Interviewer: The target is a DUF721 domain-containing protein from Bacteroidota, possibly a single domain of it, and the binder is a 75-residue minibinder.

Target sequence: MIDKFKRAIQDASEVLREQAANLGEGAKEKTYQLIEEWLQVFPKLEIYGLEITSFSLAVALSPALEVELKGSHEKFSKERLDEIVHEVRKSPALSSVFTTIRTTYSLHRRTYASLSDPLIVRIRIRLSPEIKVYIGKPVIE

Starting binder: GPIDPLSENYQRQEIILPNGLKVIGEIAYDKKKKVWQIYIRIYLNGVFLDDVFEEFDTLEDAHDFFEDYILDYFQ

Here is the predicted structure of the unmutated complex.
């Protein structure tokens, strides 16, 4: 994991923990729990070859997390993706990410077009309205 | 849409290809029915082509359906 995003994830976890403590147990919303759960997922995504390129946390009335990652097509053969999806099958978050990646490559192969670099994965957990703060440039296709 | 974004384990996944194809999948768990719901929409160059809604006992089956439906649609 790139060190600046590792720190951003740790800082986000502390902010969410402080918000939950200040609001009490009854104010812990499903959204706070979901974001905290996904914060634990991002380091695991890096193990499988996805690099965080953008990270933002909005802390307005409803917290929202947006993360962009990139990957190299060479790390995601059909056989490798089948292995990854099987390995992470007990994690709804991880399996959803890699099943979506696998389906994307399967569709792309049917187009017979060349693979344009890179693979981009954008994960957003949010409620509206929101305020976004970025560290790092978002990658826009 | 048929899935409430406030549902348990709600997630949205999108596939965007350079040929103009866009696929949007929404997945959530319905606690009352004890099923995983999936809703898929397919667009080409911004034009809506089709959608489908299905329910499955497991998330794995919903993920398999996501891939199978999309691949069969573009067969």
């Amino acid at each position: 994991m790139i060190d600046k995003f590792k720190r951003a994830i740790q800082d986000a976890s502390e902010v969410l923990r402080e918000q939950a403590a200040n609001l009490g147990e009854g104010a812990k919303e499903k959204t706070y729990q979901l974001i905290e759960e996904w914060l634990q997922v991002f380091p695991k995504l890096e193990i499988y070859g996805l690099e965080i390129t953008s990270f933002s946390l909005a802390v307005a009335l409803s917290p929202a997390l947006e993360v962009e990652l990139k990957g190299s097509h060479e790390k995601f053969s059909k056989e490798r993706l089948d292995e990854i999806v099987h390995e992470v099958r007990k994690s709804p978050a991880l399996s959803s990410v890699f099943t979506t990646i696998r389906t994307t490559y399967s569709l792309h192969r049917r187009t017979y077009a060349s693979l344009s670099d890179p693979l981009i994965v954008r994960i957003r957990i949010r409620l509206s309205p929101e305020i976004k703060v970025y560290i790092g440039k978002p990658v826009i296709e | 849409g048929p899935i409430d974004p406030l549902s348990e384990n709600y997630q949205r996944q999108e596939i965007i290809l350079p040929n103009g194809l866009k696929v949007i999948g929404e997945i959530a768990y319905d606690k009352k029915k004890k099923v995983w719901q999936i809703y898929i929409r397919i667009y080409l160059n911004g034009v809506f082509l089709d959608d489908v809604f299905e329910e499955f006992d497991t998330l794995e089956d919903a993920h398999d359906f996501f891939e199978d439906y999309i691949l069969d649609y573009f067969q």

Where do they meet?

Designer: The site is a helical face of the target, roughly H86 to T111, beside a strand running from P129 to I135. The binder starts with its first strand and its helix against that face. The structures are predictions, and every binding outcome is computed from them rather than measured.

Interviewer: Call the best binder so far the parent. The first variant changes L to R at position 17, L to F at 71 and Q to F at 75. Keep or toss, binding-wise?

Designer: Toss; predicted binding worsens. In the parent, binder L17 rests on target L107 and H108, and binder L71 on target S106, L107 and R110, while binder Q75 only grazes the site. The variant cannot be placed reliably. Disturbing those nonpolar contacts may be the cause, but no substitution can be singled out.

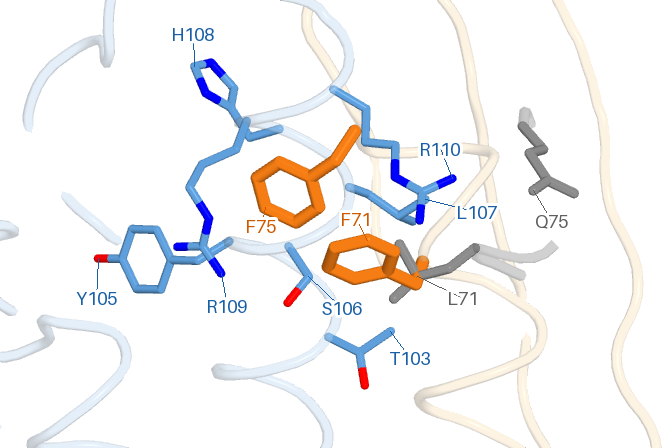
L to F at 71 and Q to F at 75, overlaid on the parent's pose, with old side chains gray, new ones orange and target residues including S106, L107 and R110 blue. Only one of the repeated predictions is pictured each time, with dashes for its possible hydrogen bonds; some don't hold up in repeat predictions, and the text doesn't count them.

Interviewer: With Q to R at position 11, I to N at 15 and F to Q at 74, would binding remain the same?

Designer: No, it is predicted to decrease. Binder Q11 hydrogen-bonds to target S96 in the parent, binder I15 lies against target T103, T104 and L107, and binder F74 is peripheral. The new pose is uncertain, though a polar asparagine plausibly fits that largely nonpolar patch poorly.

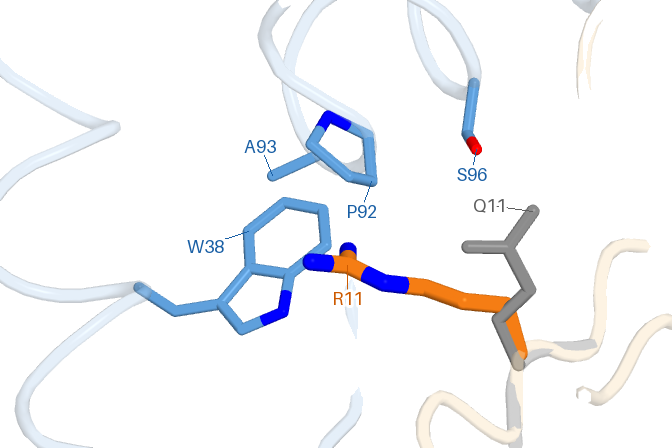
Q to R at 11, overlaid on the parent's pose near target W38, P92, A93 and S96.

Interviewer: If Q to I at position 11 went in alone, would the complex be more or less stable?

Designer: Far more stable in the prediction, so this becomes the parent. This strand position trades its hydrogen bond to target S96 for packing against target P92, S96 and I131. A branched hydrocarbon seems well suited to bridging the target's helix and strand. Binder E60 also gains contact with target R89.

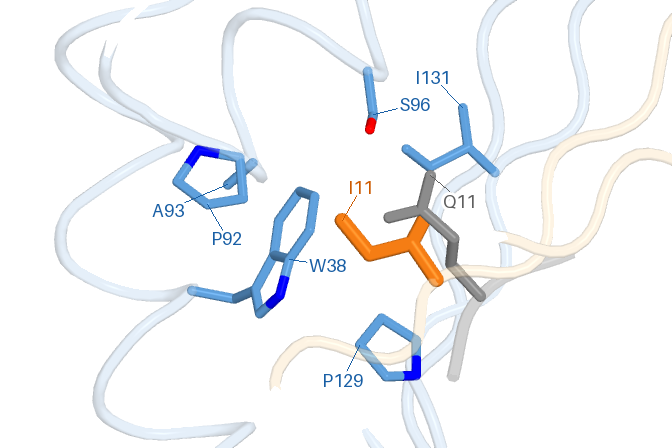
Q to I at 11, with target P92, S96, P129 and I131.

Interviewer: E to T at position 67: keep or toss?

Designer: Keep; predicted binding improves, and it joins the parent. On the binder's helix, glutamate forms a salt bridge with target R102 and a hydrogen bond to target S106. Threonine instead hydrogen-bonds to target T103, while binder I11 reaches target P129 and binder W36 meets target P92. The shorter side chain may let the surfaces settle together better.

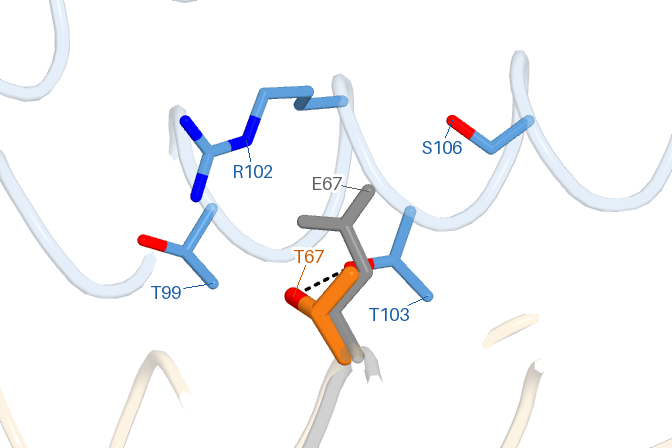
E to T at 67, with target R102, T103 and S106.

Interviewer: If R to F at position 12, L to E at 59 and T to H at 67 were the only differences, would binding remain the same?

Designer: No, modelled binding falls sharply. Binder F12 keeps the backbone pairing with the target strand but loses arginine's salt bridge to target E130. Binder E59 puts a charge against target P92, which loses contact with binder N9 and I11. Binder H67 still hydrogen-bonds to target T103. The substitutions may share the blame.

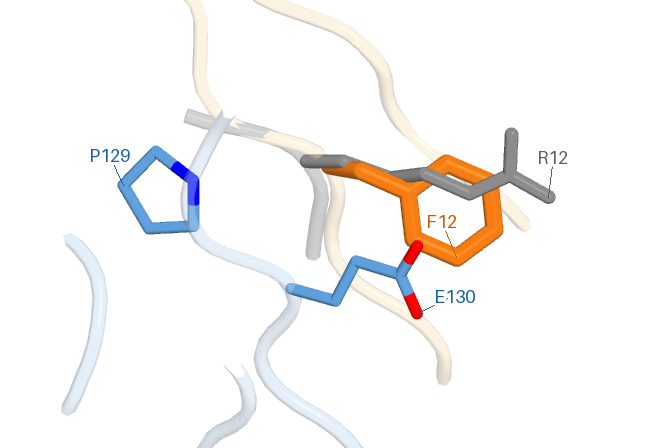
R to F at 12, with target P129 and E130.

Interviewer: Would N to L at position 9, H to Y at 63 and I to L at 70 make the complex more or less stable?

Designer: Less stable, as computed. Binder L9 draws away from target P92. Binder Y63 packs much as histidine does but lacks its hydrogen bond to target S95, and binder L70 holds target L107 while giving up T103. Small losses may be adding up.

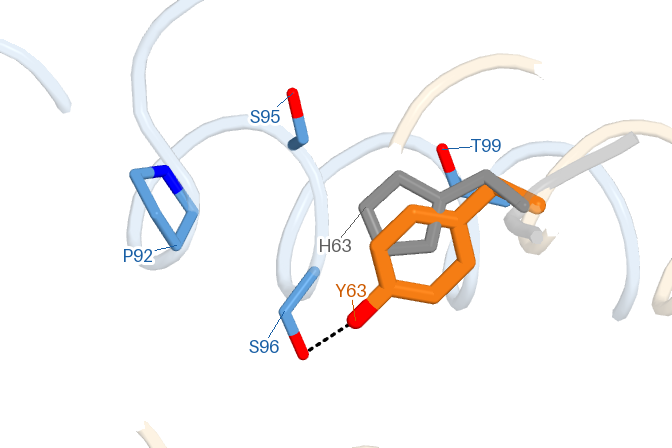
H to Y at 63, with target S95, S96 and T99.

Interviewer: Keep or toss R to K at position 12?

Designer: Toss; binding is expected to weaken. Lysine retains the backbone hydrogen bonds to target P129 and I131 and the salt bridge to target E130, so the contacts don't explain it. Arginine's broader charged group may engage the glutamate better.

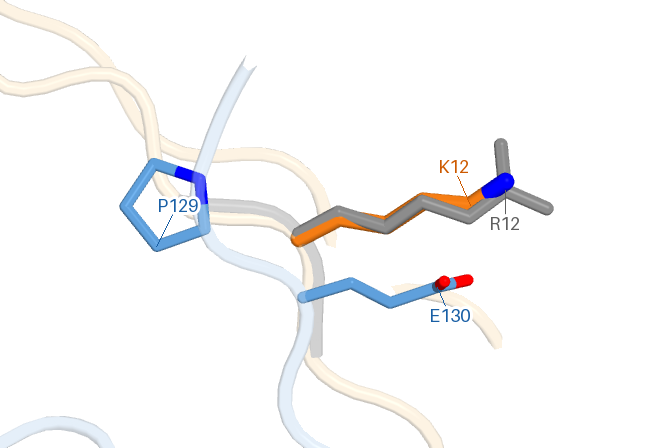
R to K at 12, with target P129 and E130.

Interviewer: With only F to E at position 66, would binding stay the same?

Designer: No, predicted binding decreases. The ring on the binder's helix leans against target T103, whereas glutamate finds no lasting partner on the target. This spot probably needs nonpolar bulk.

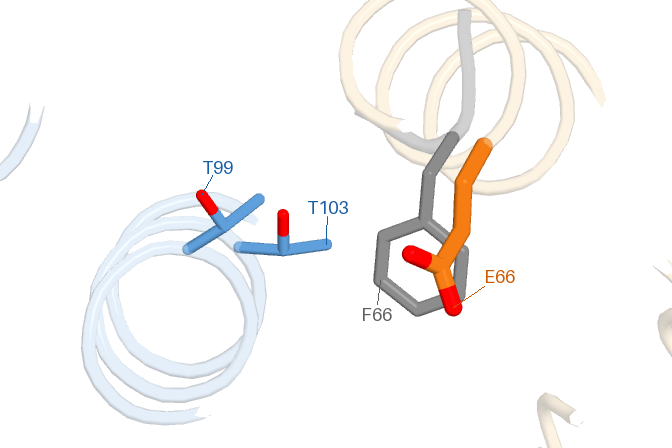
F to E at 66, with target T99 and T103.

Interviewer: Is the complex more or less stable with E to I at position 14?

Designer: About equally stable in the model, so the parent stands. Isoleucine removes a negative charge near target E130 and packs against it, but binder I16 loses contact with target K132. Backbone hydrogen bonds to target I131 and V133 persist and may matter more than the side chain.

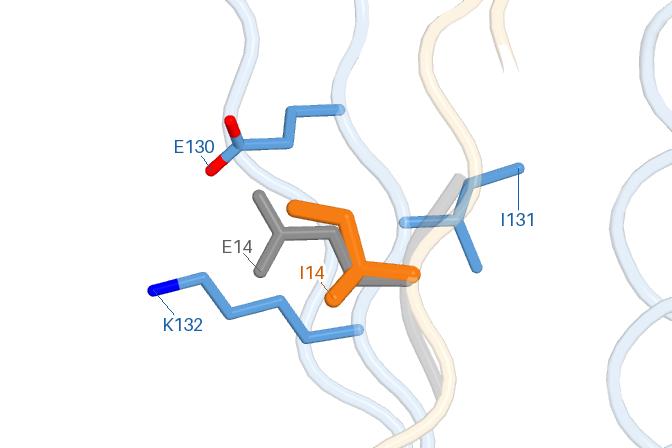
E to I at 14, with target E130, I131 and K132.

Interviewer: Q to N at position 13: keep or toss?

Designer: Either; predicted binding is about level, and the parent keeps glutamine. The shorter amide still sits against target T100 and moves its hydrogen bond there from target S96, apparently an even trade.

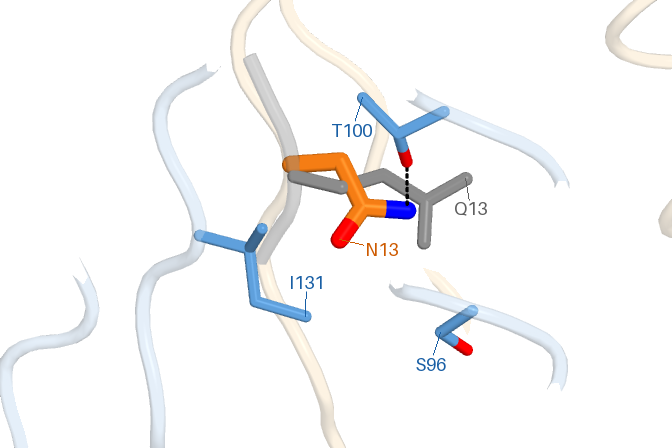
Q to N at 13, with target S96, T100 and I131.

Interviewer: Would binding remain the same with Q to M at position 13, I to T at 27 and I to L at 70?

Designer: No, it is predicted to increase, and all three carry forward. Binder M13 packs against target S96 and T100, dispensing with glutamine's hydrogen bond. Binder T27, on the second strand, now just brushes target S96, and binder L70 again loses target T103. Binder H63 swaps its hydrogen bond to target S95 for one to T99. Methionine's flexible nonpolar chain may help, but nothing isolates its effect.

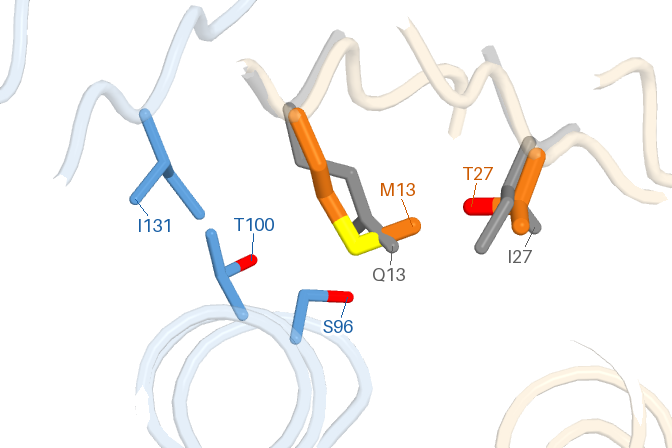
Q to M at 13 and I to T at 27, with target S96, T100 and I131.

Interviewer: Would L to N at position 21 leave the complex more or less stable?

Designer: About equally stable, by prediction, and the parent stays. Leucine on the second strand only skims target L107, and asparagine lets go. Binder P18 gains contacts around target H108 while binder I11 loses target P92, perhaps balancing out.

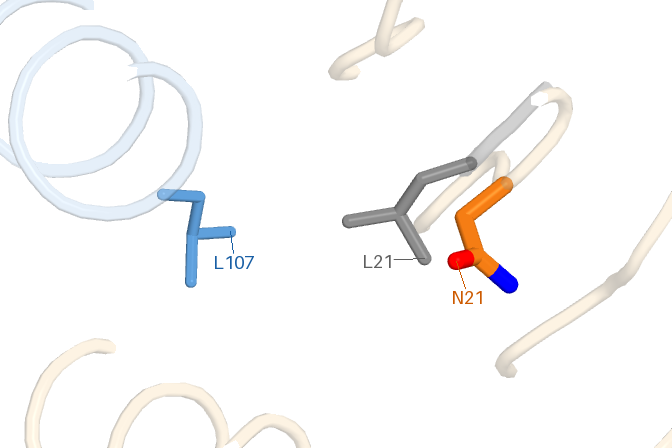
L to N at 21, with target L107.

Interviewer: Keep or toss D to E at position 64?

Designer: Either; computed binding hardly moves, so aspartate stays. Its salt bridge from the binder's helix to target R102 disappears with glutamate, suggesting that this pairing contributes little.

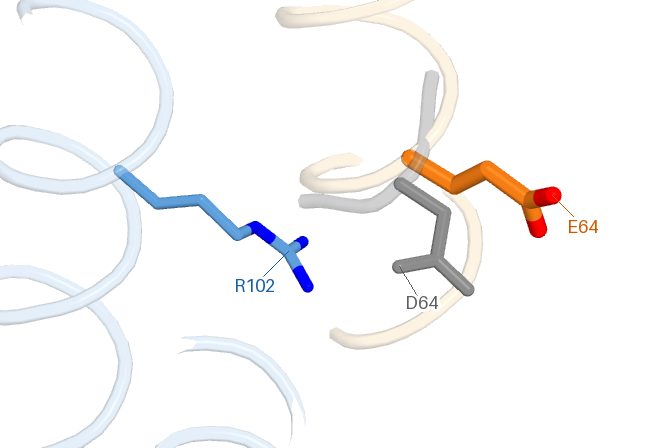
D to E at 64, with target R102.

Interviewer: If P to R at position 5 were the only difference, would binding remain the same?

Designer: Yes, roughly, in the prediction. This loop proline grazes target S128, and arginine does little more, brushing target L127 too. The parent is unchanged.

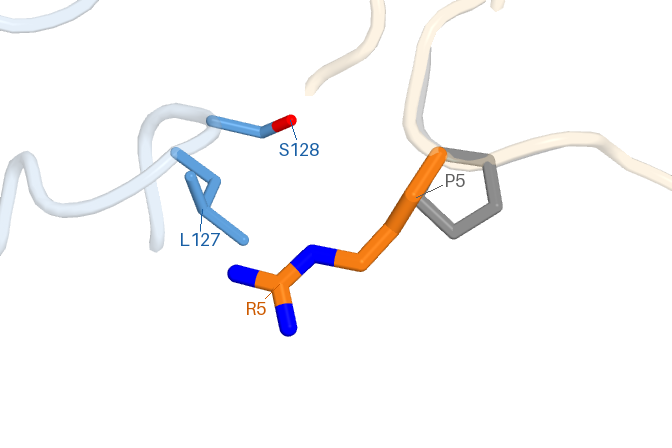
P to R at 5, with target L127 and S128.

Interviewer: And P to S at position 5: more or less stable?

Designer: About equally stable as modelled, so proline remains. Serine makes the same glancing contact with target S128. The position appears tolerant of both size and charge.

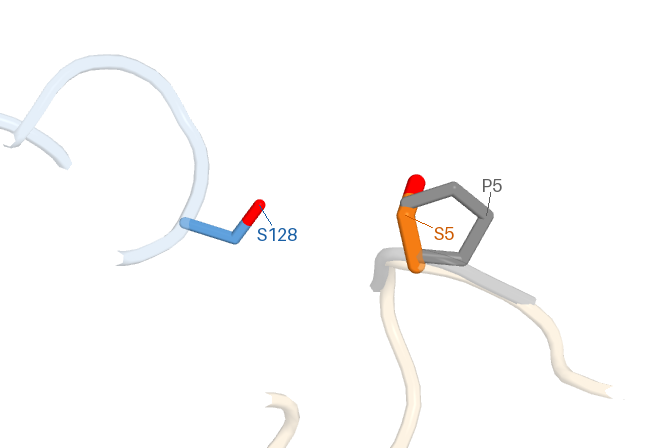
P to S at 5, with target S128.

Interviewer: I to E at position 16, E to D at 60 and H to F at 63: keep or toss?

Designer: Toss; predicted binding worsens. Binder E16 stays against target Y134 and adds backbone pairing with target V133. But the shorter binder D60 loses the hydrogen bond to target H86 and most contact with target R89. Binder F63 preserves packing but cannot hydrogen-bond to target S96 and T99. Those polar losses plausibly outweigh the gain.

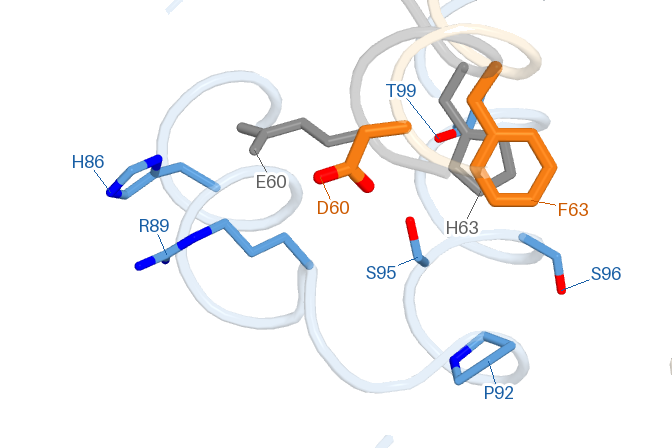
H to F at 63 and E to D at 60, with target H86, R89, S96 and T99.

Interviewer: Would binding stay the same with L to I at position 6?

Designer: Yes, it is expected to stay about the same, and leucine is retained. Neither side chain makes sustained contact with the target from this loop.

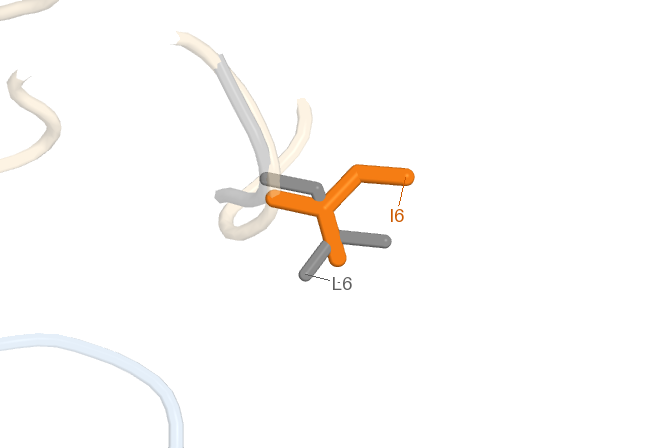
L to I at 6, with no target residue near enough to show.

Interviewer: With I to K at position 15, L to P at 59 and D to R at 64, is the complex more or less stable?

Designer: Far less stable in the prediction, with no dependable pose. Judging from the parent, lysine would bury a charge against target T103, T104 and L107. Proline could distort the binder's helix where it meets target P92, and arginine would face the like charge of target R102. Any could contribute.

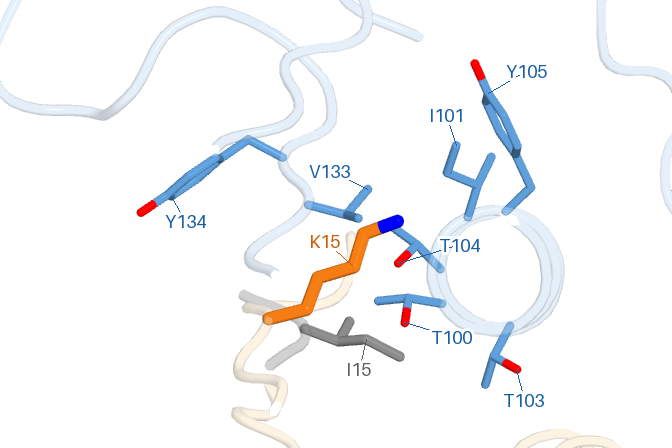
I to K at 15, overlaid on the parent's pose near target T100, T103, T104 and V133.

Interviewer: Which design ranks best overall?

Designer: The one combining Q to I at 11, Q to M at 13, I to T at 27, E to T at 67 and I to L at 70. Its predicted binding is far better than the starting binder's, and its interface is modelled confidently.

Its sequence is: GPIDPLSENYIRMEIILPNGLKVIGETAYDKKKKVWQIYIRIYLNGVFLDDVFEEFDTLEDAHDFFTDYLLDYFQ

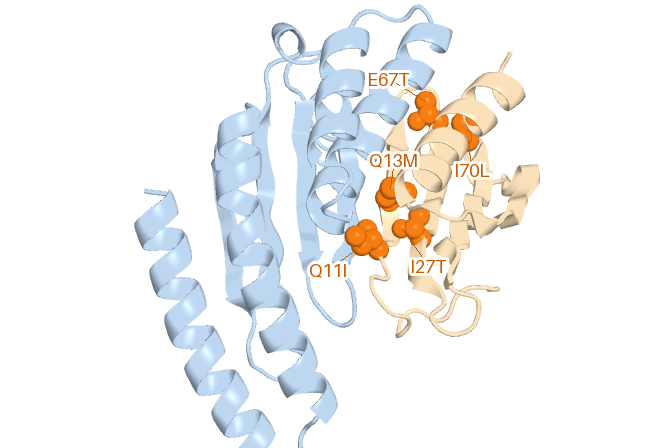
The final complex, with the target pale blue, the binder pale orange and side chains that differ from the start as orange spheres.

Interviewer: What does this target want from a binder?

Designer: The predictions favor a binder strand that pairs with the target's backbone through positions 12 and 14 and turns nonpolar side chains toward the helical face. Isoleucine at binder position 11 has the clearest support, while the evidence for binder M13, I15 and L17 comes from contacts and combined substitutions. At binder position 12, facing target E130, arginine is preferred even over lysine.

On the binder's helix, they favor phenylalanine over glutamate at 66 and threonine over glutamate at 67, both beside target T103. Less directly, they support leucines at 59 and 71, glutamate's reach at 60 and a histidine at 63 that both packs and hydrogen-bonds. Binder positions 5, 6, 14, 21 and 64 tolerate the single substitutions tried. The things to avoid appear to be proline within the binder's helix and charged or strongly polar replacements for the nonpolar side chains covering target P92, T103 and L107.